Side-chain preferences of a nanobody against a bacterial DNA primase

The site considered here, on a bacterial DNA primase, posed a problem of mixed chemistry. Its helices placed aliphatic side chains among glutamates, lysine and arginines, next to a loop, so a binder had to cover nonpolar surface while accommodating charges that are costly to remove from water. All structures and binding outcomes were computed, and none was tested by experiment.

The target sequence was: MVEMTMQVPDKLAQRLRPMSPWLATVLELSLVRFKTPAVQTASEIIDFLSTGPSLSDVAAYTVSERAQERLRRLLALNEAGMLSSEEQAELDEIEQIEHIMTLLKAQARKQSAGEANE

The starting nanobody was: EVQLLESGGGEVQPGGSLRLSCAASGLTISRYYMSWYRQAPGKQREWVSTIDRYGSTDYAESVKGRFTISRDNAKNTLYLQMSSLRAEDTAVYYCAAGRELLNPIGQPDYWGQGTLVTVKP

Computed backbone of the complex, before any changes:
């Protein structure tokens, strides 16, 4: 764990404050250089995290119906051995998003358990 | 068609060991988070353990140090090694598979039919 400090304009600070517990994840998603439509899924998640959700909201989060239908289709094509190169790239990028979210939800679960003990 | 088929359940003495297996077909387990759940008679199904797509594991506090989740991607099979078994571990054990973006925590898409583990008093 590393502490980072920076000076930011007042308006930016106001925009960042609601997402403060989730800012590292927002930055991680923003730093992924998406080349496929998976960027739309990342944007949905950034929008959600920007609202300042609770630990339980994060644990219960799922992507939009459209994003779910797309991911389910890519998974089905993968199992059938029918992914195009473009579809493989999209699935790889979605899996990168899932890796980030898996780590976030694991952290949220551990933090929620610590709060229950207090 | 996705199928998760558990095996390895049975009766065991307190302090004993069992290894549960979950053979998957119709999905590639290396692309899913894989979990074990259990349900004792008259109780709600409870989470036991999860292994994510990158091999990271997590366990319910009640089983930490006694249970080990693992998988063999070449055999497309999930395992739960149970040791130091207690009467309270008696339950039907379920294999489950999901994706973090598709499923709320605790609601995987795919479930097996379960295998019974009985720890004799």
């Amino acid at each position: 764990m590393v502490e980072m400090t920076m000076q930011v304009p007042d308006k930016l600070a106001q925009r960042l404050r609601p997402m403060s517990p989730w800012l590292a994840t927002v930055l991680e998603l923003s730093l992924v250089r998406f080349k496929t439509p998976a960027v739309q899924t990342a944007s949905e998640i950034i929008d959600f995290l920007s609202t300042g959700p609770s630990l339980s909201d994060v644990a219960a989060y799922t992507v939009s119906e459209r994003a779910q239908e797309r991911l389910r289709r890519l998974l089905a094509l993968n199992e059938a051995g029918m992914l195009s190169s473009e579809e493989q790239a999209e699935l790889d990028e979605i899996e990168q998003i899932e890796h980030i979210m898996t780590l976030l939800k694991a952290q949220a679960r551990k933090q929620s358990a610590g709060e229950a003990n207090e | 068609e996705v199928q998760l088929l558990e095996s390895g359940g049975g009766e065991v003495q307190p302090g004993g060991s069992l290894r549960l297996s979950c053979a998957a077909s119709g999905l590639t387990i290396s692309r899913y988070y894989m979990s074990w759940y259990r349900q004792a008679p008259g109780k709600q199904r409870e989470w036991v353990s999860t292994i994510d797509r990158y091999g990271s594991t997590d366990y319910a506090e009640s089983v930490k140090g006694r249970f080990t989740i693992s998988r063999d991607n070449a055999k497309n099979t999930l395992y739960l090694q149970m040791s130091s078994l207690r009467a309270e571990d008696t339950a039907v054990y379920y294999c489950a598979a999901g994706r973090e973006l598709l499923n709320p925590i605790g609601q995987p898409d795919y479930w097996g039919q379960g295998t019974l583990v009985t720890v004799k008093p």

Residues were numbered sequentially along each chain, not by an antibody convention. Each candidate was made by mutating the best design so far and was compared with it.

Introduced into the starting binder, Glu100 to Leu in CDR3 was a predicted improvement and was kept. Leucine gave up a salt bridge to target Lys105 but retained the backbone hydrogen bond to Glu98 and lay against Glu98, Thr102 and Lys105. The broader packing may have compensated for the lost ion pair.

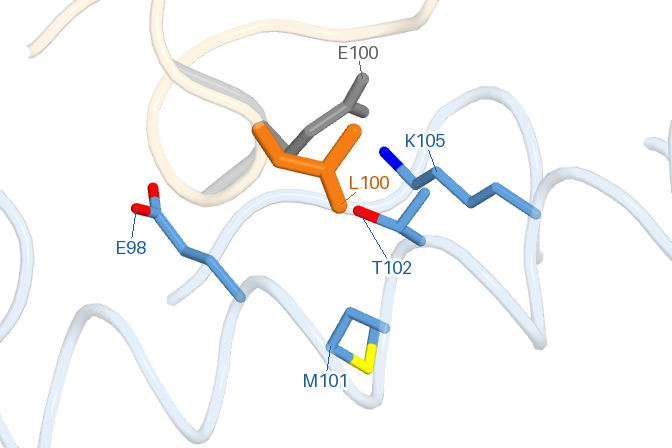
Glu100 to Leu, with the old side chain gray, the new one orange, and target Glu98, Met101, Thr102 and Lys105 blue. Only one of the repeated predictions is pictured each time, with dashes for its possible hydrogen bonds; the text goes by what most predictions agree on, which may be fewer bonds.

Asp52 to Tyr and Tyr54 to Phe in CDR2, with Arg99 to Met in CDR3, left a weaker predicted binder and were set aside. Met99 exchanged salt bridges to target Glu95 and Glu98 for wider packing, and Tyr52 reached target Thr102. Farther along CDR3, contacts with target Ala59 and Ala60 disappeared, which may have contributed to the loss.

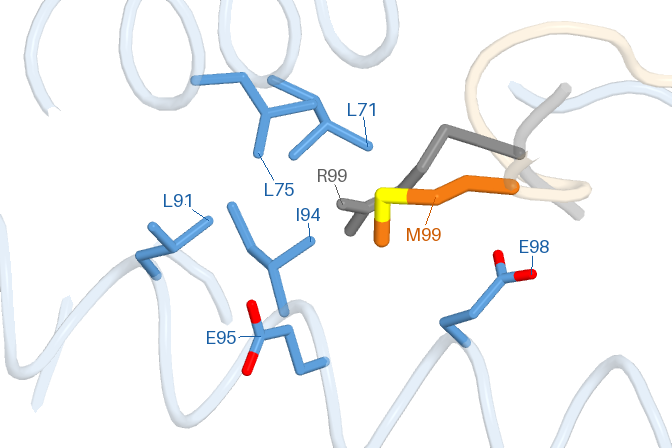
Arg99 to Met among target Leu71, Leu75, Glu95 and Glu98.

With Gly26 to Arg, Leu101 to His, Leu102 to Ser and Asn103 to His, modelled engagement waned sharply. The candidate could not be placed reliably on the target. In CDR3, Leu101 had rested on target Val63, Ile97 and Glu98, and Leu102 on target Gln68, Leu71 and Arg72, so making both polar plausibly removed a hydrophobic anchor.

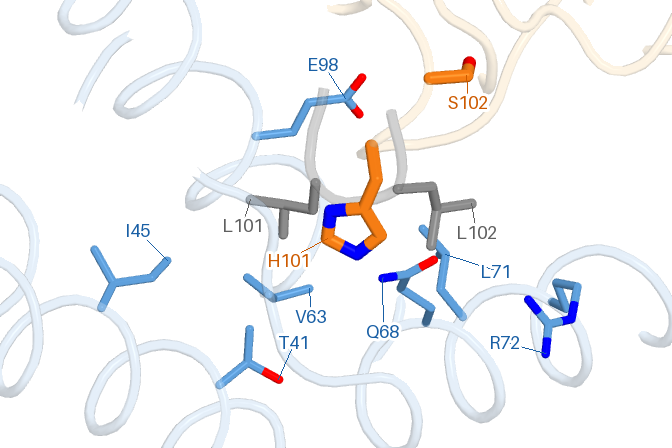
Leu101 to His and Leu102 to Ser near target Val63, Gln68, Leu71 and Arg72.

The binder with Gly26 to Ala, Leu27 to Asp, Leu101 to Tyr and Asn103 to Leu was predicted to fall far short of the best design so far. No dependable complex emerged. Of the residues replaced, only Leu101 had made substantial contact, making the bulky tyrosine the likeliest cause, though it was not tested alone.

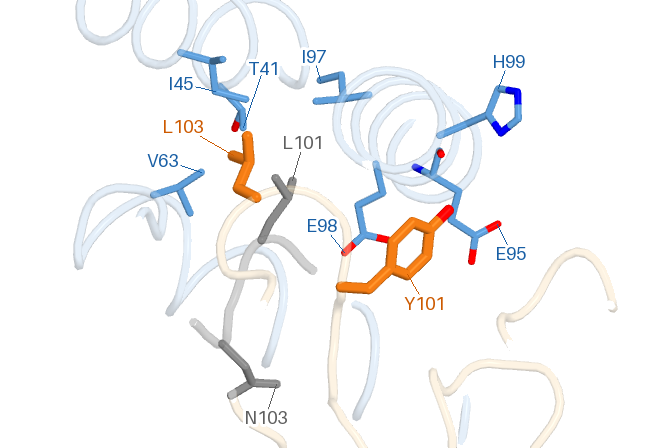
Leu101 to Tyr and Asn103 to Leu, laid onto the earlier design's pose, near target Val63, Ile97 and Glu98.

The computed outcome of Arg53 to Ala, Leu100 to Glu, Leu102 to Glu and Asn103 to Val was a large loss. The binding mode became uncertain. Placing a carboxylate where Leu102 had covered target Leu71 may have been costly, but the four effects could not be separated.

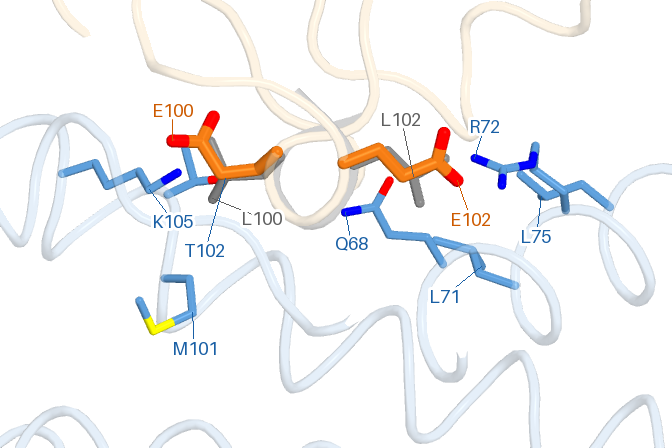
Leu100 to Glu and Leu102 to Glu with target Leu71, Arg72, Thr102 and Lys105.

Arg53 to Ala alone, in CDR2, appeared beneficial to predicted binding and was carried forward. Alanine still touched target Glu95, although the salt bridge was gone. Meanwhile CDR1 gained contacts: Thr28 hydrogen-bonded to target Asn78, Arg31 paired with target Asp92, and Tyr32 met target Leu75. Removing the long side chain may have let the neighbouring loop settle.

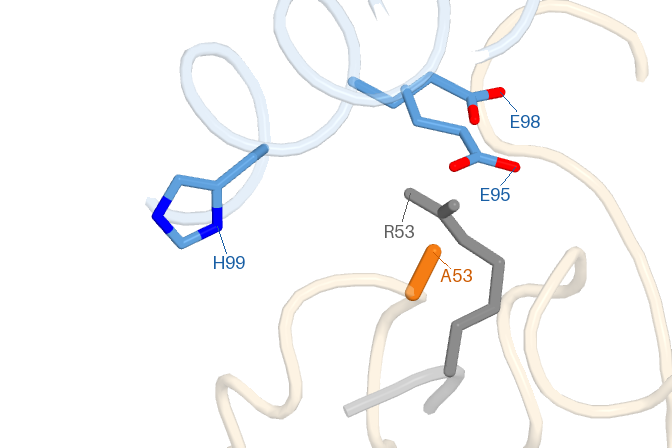
Arg53 to Ala beside target Glu95, Glu98 and His99.

Introduced together, Asp52 to Tyr, Tyr54 to Phe, Arg99 to Met and Asp109 to Glu improved predicted binding, and all were retained. Tyr52 traded hydrogen bonds for packing against target Thr102, Phe54 lay on target Glu95 and His99, and Met99 preserved arginine's packing without its salt bridges. Glu109 maintained the ion pair with target Arg72. The first three mutations had been unfavourable earlier, so their value apparently depended on Ala53, the longer acid at 109, or both.

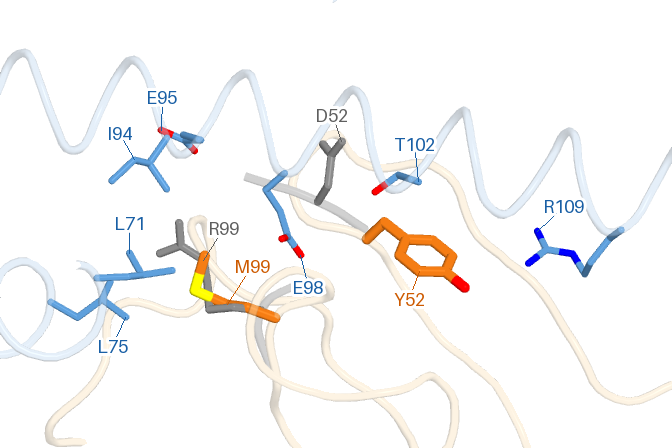
Arg99 to Met and Asp52 to Tyr with target Leu71, Leu75, Glu98 and Thr102.

Leu27 to Lys, Leu100 to Tyr and Leu101 to Gly left a far weaker predicted binder, with no trustworthy placement. Leu101 had been nestled among target Val63, Leu71, Ile97, Glu98 and Met101. Glycine would probably have emptied that pocket and loosened the loop, although the other mutations may have contributed.

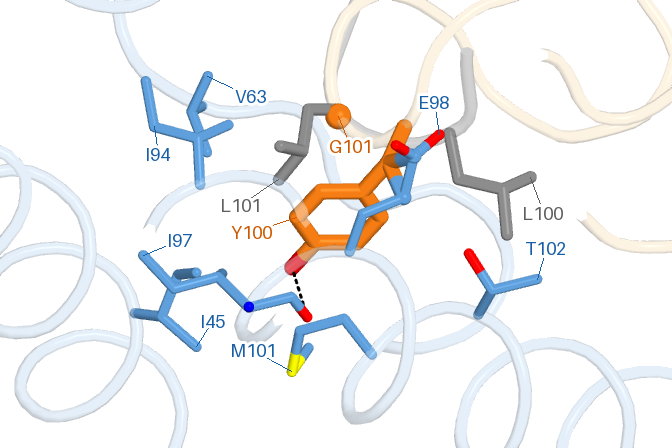
Leu100 to Tyr and Leu101 to Gly near target Val63, Ile97, Glu98 and Met101.

With Tyr33 to Asn, Met99 to Tyr, Leu100 to Tyr and Glu109 to Met, modelled engagement persisted about unchanged, and the candidate was not adopted. Asn33 in CDR1 formed hydrogen bonds to target Glu98 and Thr102, while Met109 gave up the salt bridge to target Arg72. Both new tyrosines retained part of the earlier packing, and gains and losses perhaps cancelled.

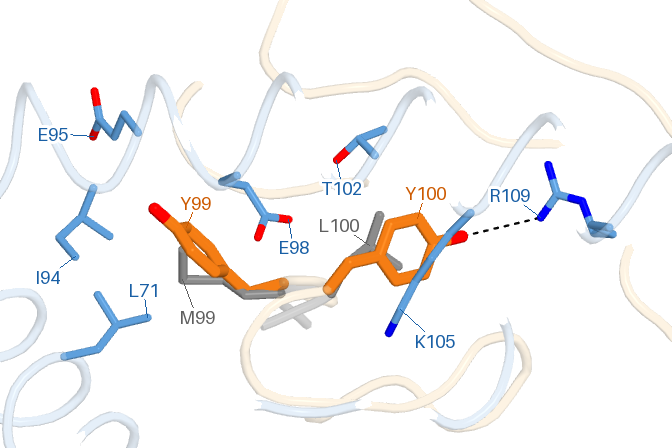
Leu100 to Tyr and Met99 to Tyr with target Leu71, Glu98, Thr102 and Lys105.

The binder with only Leu101 to His was predicted to greatly underperform the best design so far. Its position on the target was unresolved. This single change suggested that a polar ring was a poor substitute for leucine in the largely aliphatic pocket.

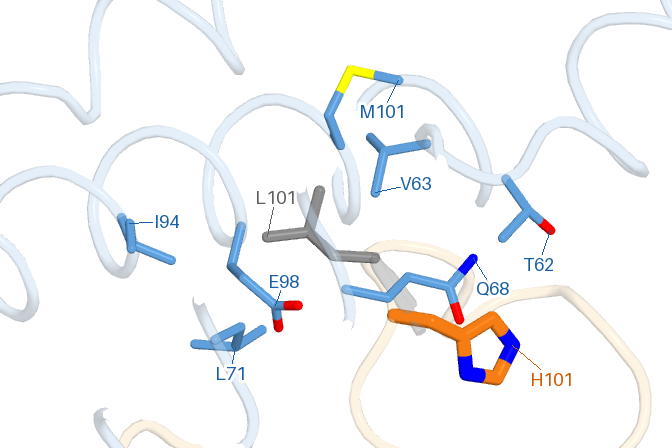
Leu101 to His among target Val63, Leu71, Glu98 and Met101.

The computed outcome of Arg31 to Lys in CDR1 was an improvement, and lysine was kept. It preserved the contact with target Leu91 and the salt bridge to Glu95, added packing against Glu95, and lost the bridge to Asp92. These small differences did not clearly explain the gain.

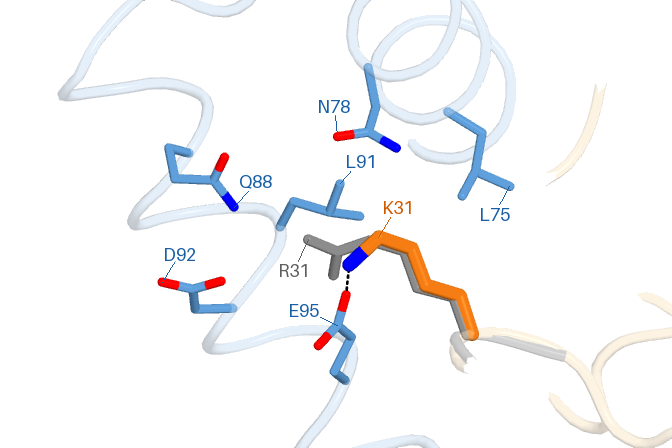
Arg31 to Lys beside target Leu91, Asp92 and Glu95.

Phe54 to Leu, Met99 to Arg and Ile105 to Pro appeared highly detrimental to predicted binding. Leu54 still touched target His99 and Arg99 paired with target Glu98, while position 105 in CDR3 shifted from target Lys105 to Ala59 and Ala60. Packing on target Leu91 and Met101 also thinned. Proline may have strained the loop, but the contacts hardly accounted for so large a loss.

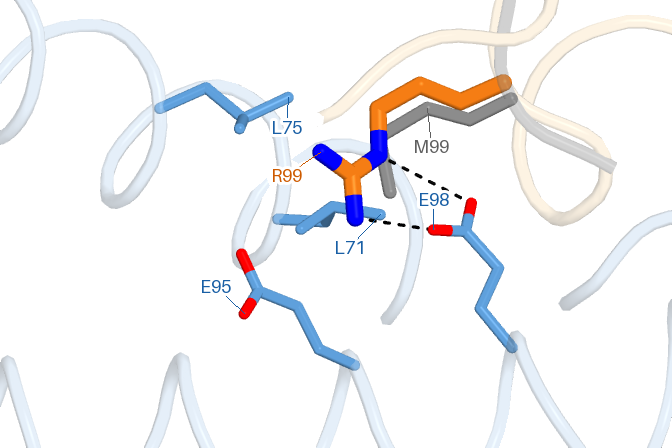
Met99 to Arg among target Leu71, Leu75, Glu95 and Glu98.

Introduced alone, Ile105 to Asp was a large setback for predicted binding. Isoleucine had leaned on target Lys105, whereas aspartate found no lasting partner despite its complementary charge. The backbone hydrogen bond between binder Leu101 and target Val63 also vanished, suggesting a disturbance that spread along CDR3.

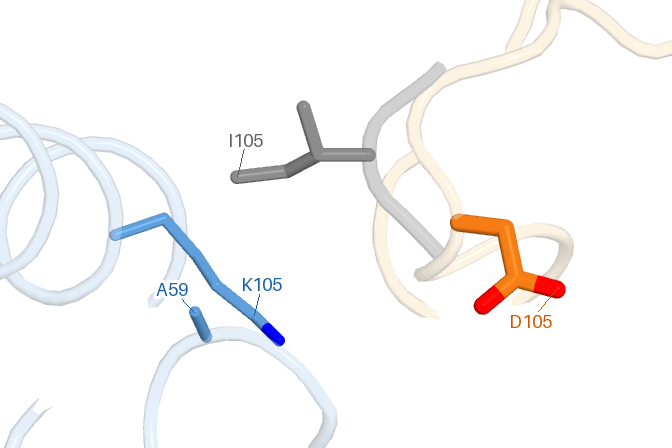
Ile105 to Asp near target Ala59 and Lys105.

Leu27 to His in CDR1 left a weaker predicted binder. Histidine packed against target Glu79, which leucine had only grazed, so the interface offered no evident explanation. Leucine may instead have supported the shape of its own loop.

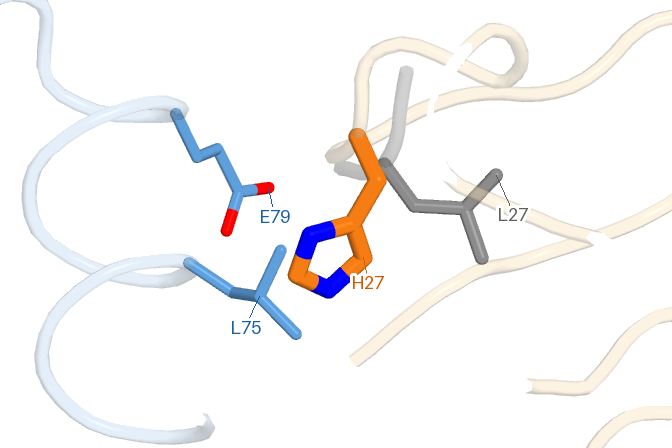
Leu27 to His near target Leu75 and Glu79.

Modelled engagement by the Leu101 to Trp candidate waned steeply, and no credible arrangement was found. Tryptophan is hydrophobic but much larger than leucine, so the pocket between target Val63 and Ile97 probably selected for size and shape as well.

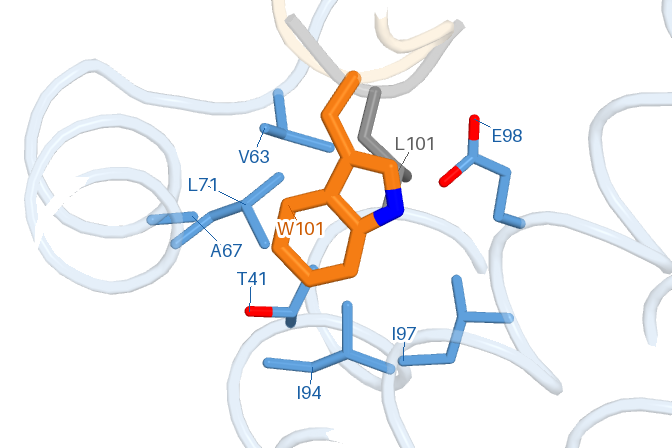
Leu101 to Trp among target Val63, Leu71, Ile94 and Ile97.

The binder with Pro104 to Gln was predicted to underperform the best design so far. Glutamine kept the contact with target Ala60 but lost Thr62, and binder Leu101 ceased to pack against target Val63. The rigid proline may have held CDR3 against this target loop.

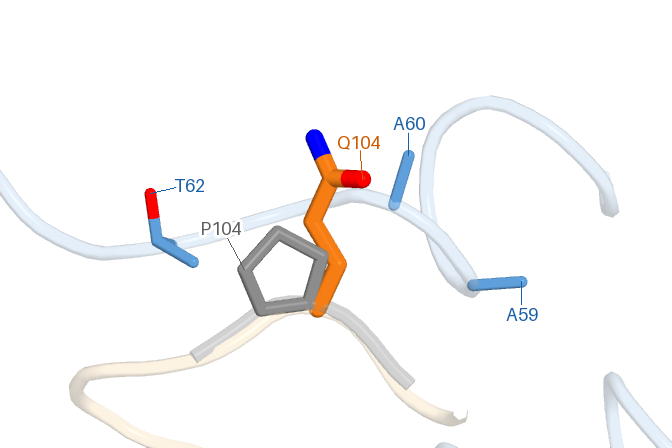
Pro104 to Gln beside target Ala59, Ala60 and Thr62.

The computed outcome of Leu100 to Lys was a large loss, with no well-defined complex. Leucine had covered target Glu98, Met101, Thr102 and Lys105. A positive charge beside that target lysine was plausibly repelled, a penalty that glutamate, leucine and tyrosine would all have escaped.

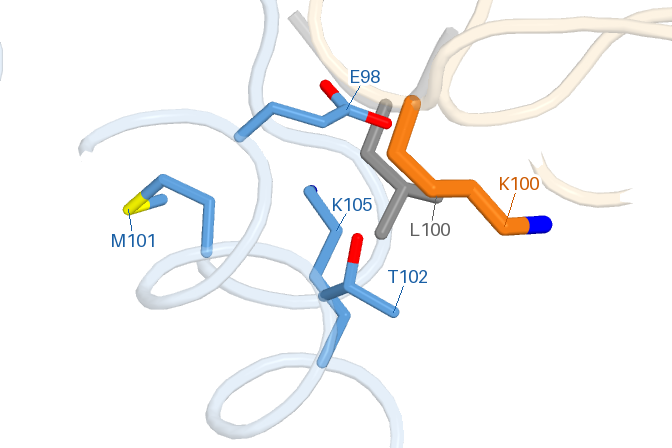
Leu100 to Lys with target Glu98, Met101, Thr102 and Lys105.

Gly26 to Arg, Lys31 to Leu and Leu100 to Glu appeared beneficial to predicted binding and were carried forward. Arg26 only brushed target Glu79, while Leu31 lay on target Leu75 and Glu95 without a salt bridge. Glu100 regained its ion pair with target Lys105 and, unlike in the starting design, packed as broadly as leucine. That may explain why glutamate suited this background, though no single mutation could be credited.

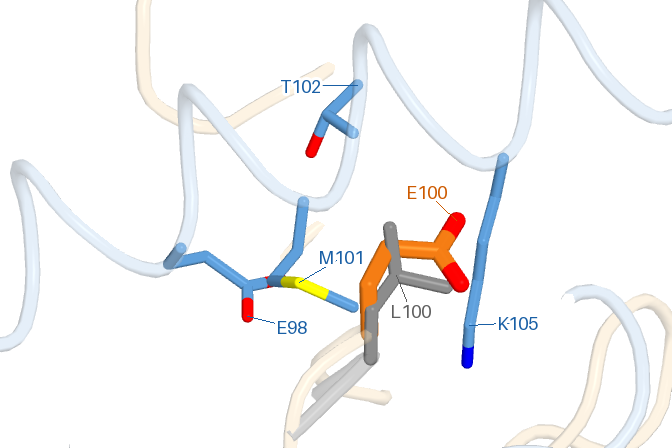
Leu100 to Glu with target Glu98, Met101, Thr102 and Lys105.

Introduced into this binder, Met99 to His was a predicted setback. Histidine retained the packing against target Leu71 and Glu98 and added a hydrogen bond to Glu95. However, the backbone hydrogen bonds from binder Leu101 to target Glu98 and from binder Asn103 to target Lys105 were lost, suggesting that the loop was less well seated.

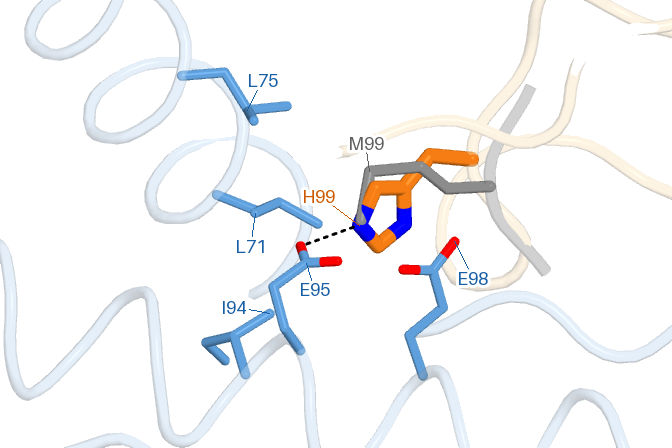
Met99 to His among target Leu71, Glu95 and Glu98.

The best design overall carried Gly26 to Arg, Arg31 to Leu, Asp52 to Tyr, Arg53 to Ala, Tyr54 to Phe, Arg99 to Met and Asp109 to Glu. It was predicted to bind far better than the starting nanobody, through a confidently modelled interface.

Its sequence was: EVQLLESGGGEVQPGGSLRLSCAASRLTISLYYMSWYRQAPGKQREWVSTIYAFGSTDYAESVKGRFTISRDNAKNTLYLQMSSLRAEDTAVYYCAAGMELLNPIGQPEYWGQGTLVTVKP

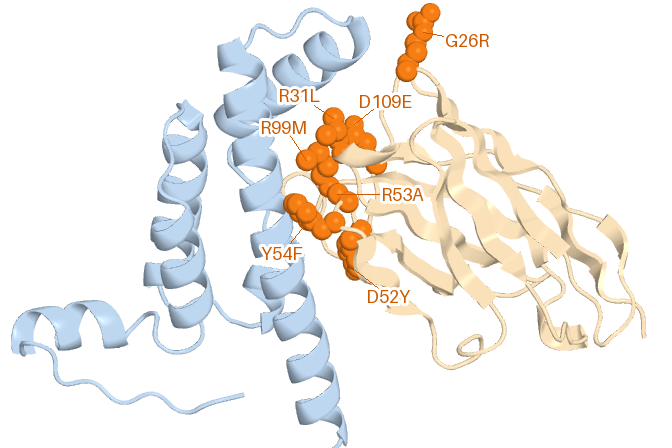
The final complex, with the target pale blue, the binder pale orange, and side chains that differ from the start as orange spheres.

The predictions favoured an interface carried by CDR3. At its centre, Leu101 filled a nonpolar pocket while its backbone bonded to target Val63 and Glu98, supported by Leu102, a rigid Pro104 and an aliphatic Ile105. Position 100 suited leucine or glutamate, depending on background, and an acid at 109 paired with target Arg72. Around this core, the predictions preferred a small residue at 53 and, only as parts of combinations, Leu31, Met99 and aromatic rings at 52 and 54. They disfavoured rings at 101, lysine at 100, glutamine at 104, aspartate at 105 and histidine at 27 or 99. Despite the target's many charges, they generally favoured close packing and intact backbone hydrogen bonds over additional salt bridges.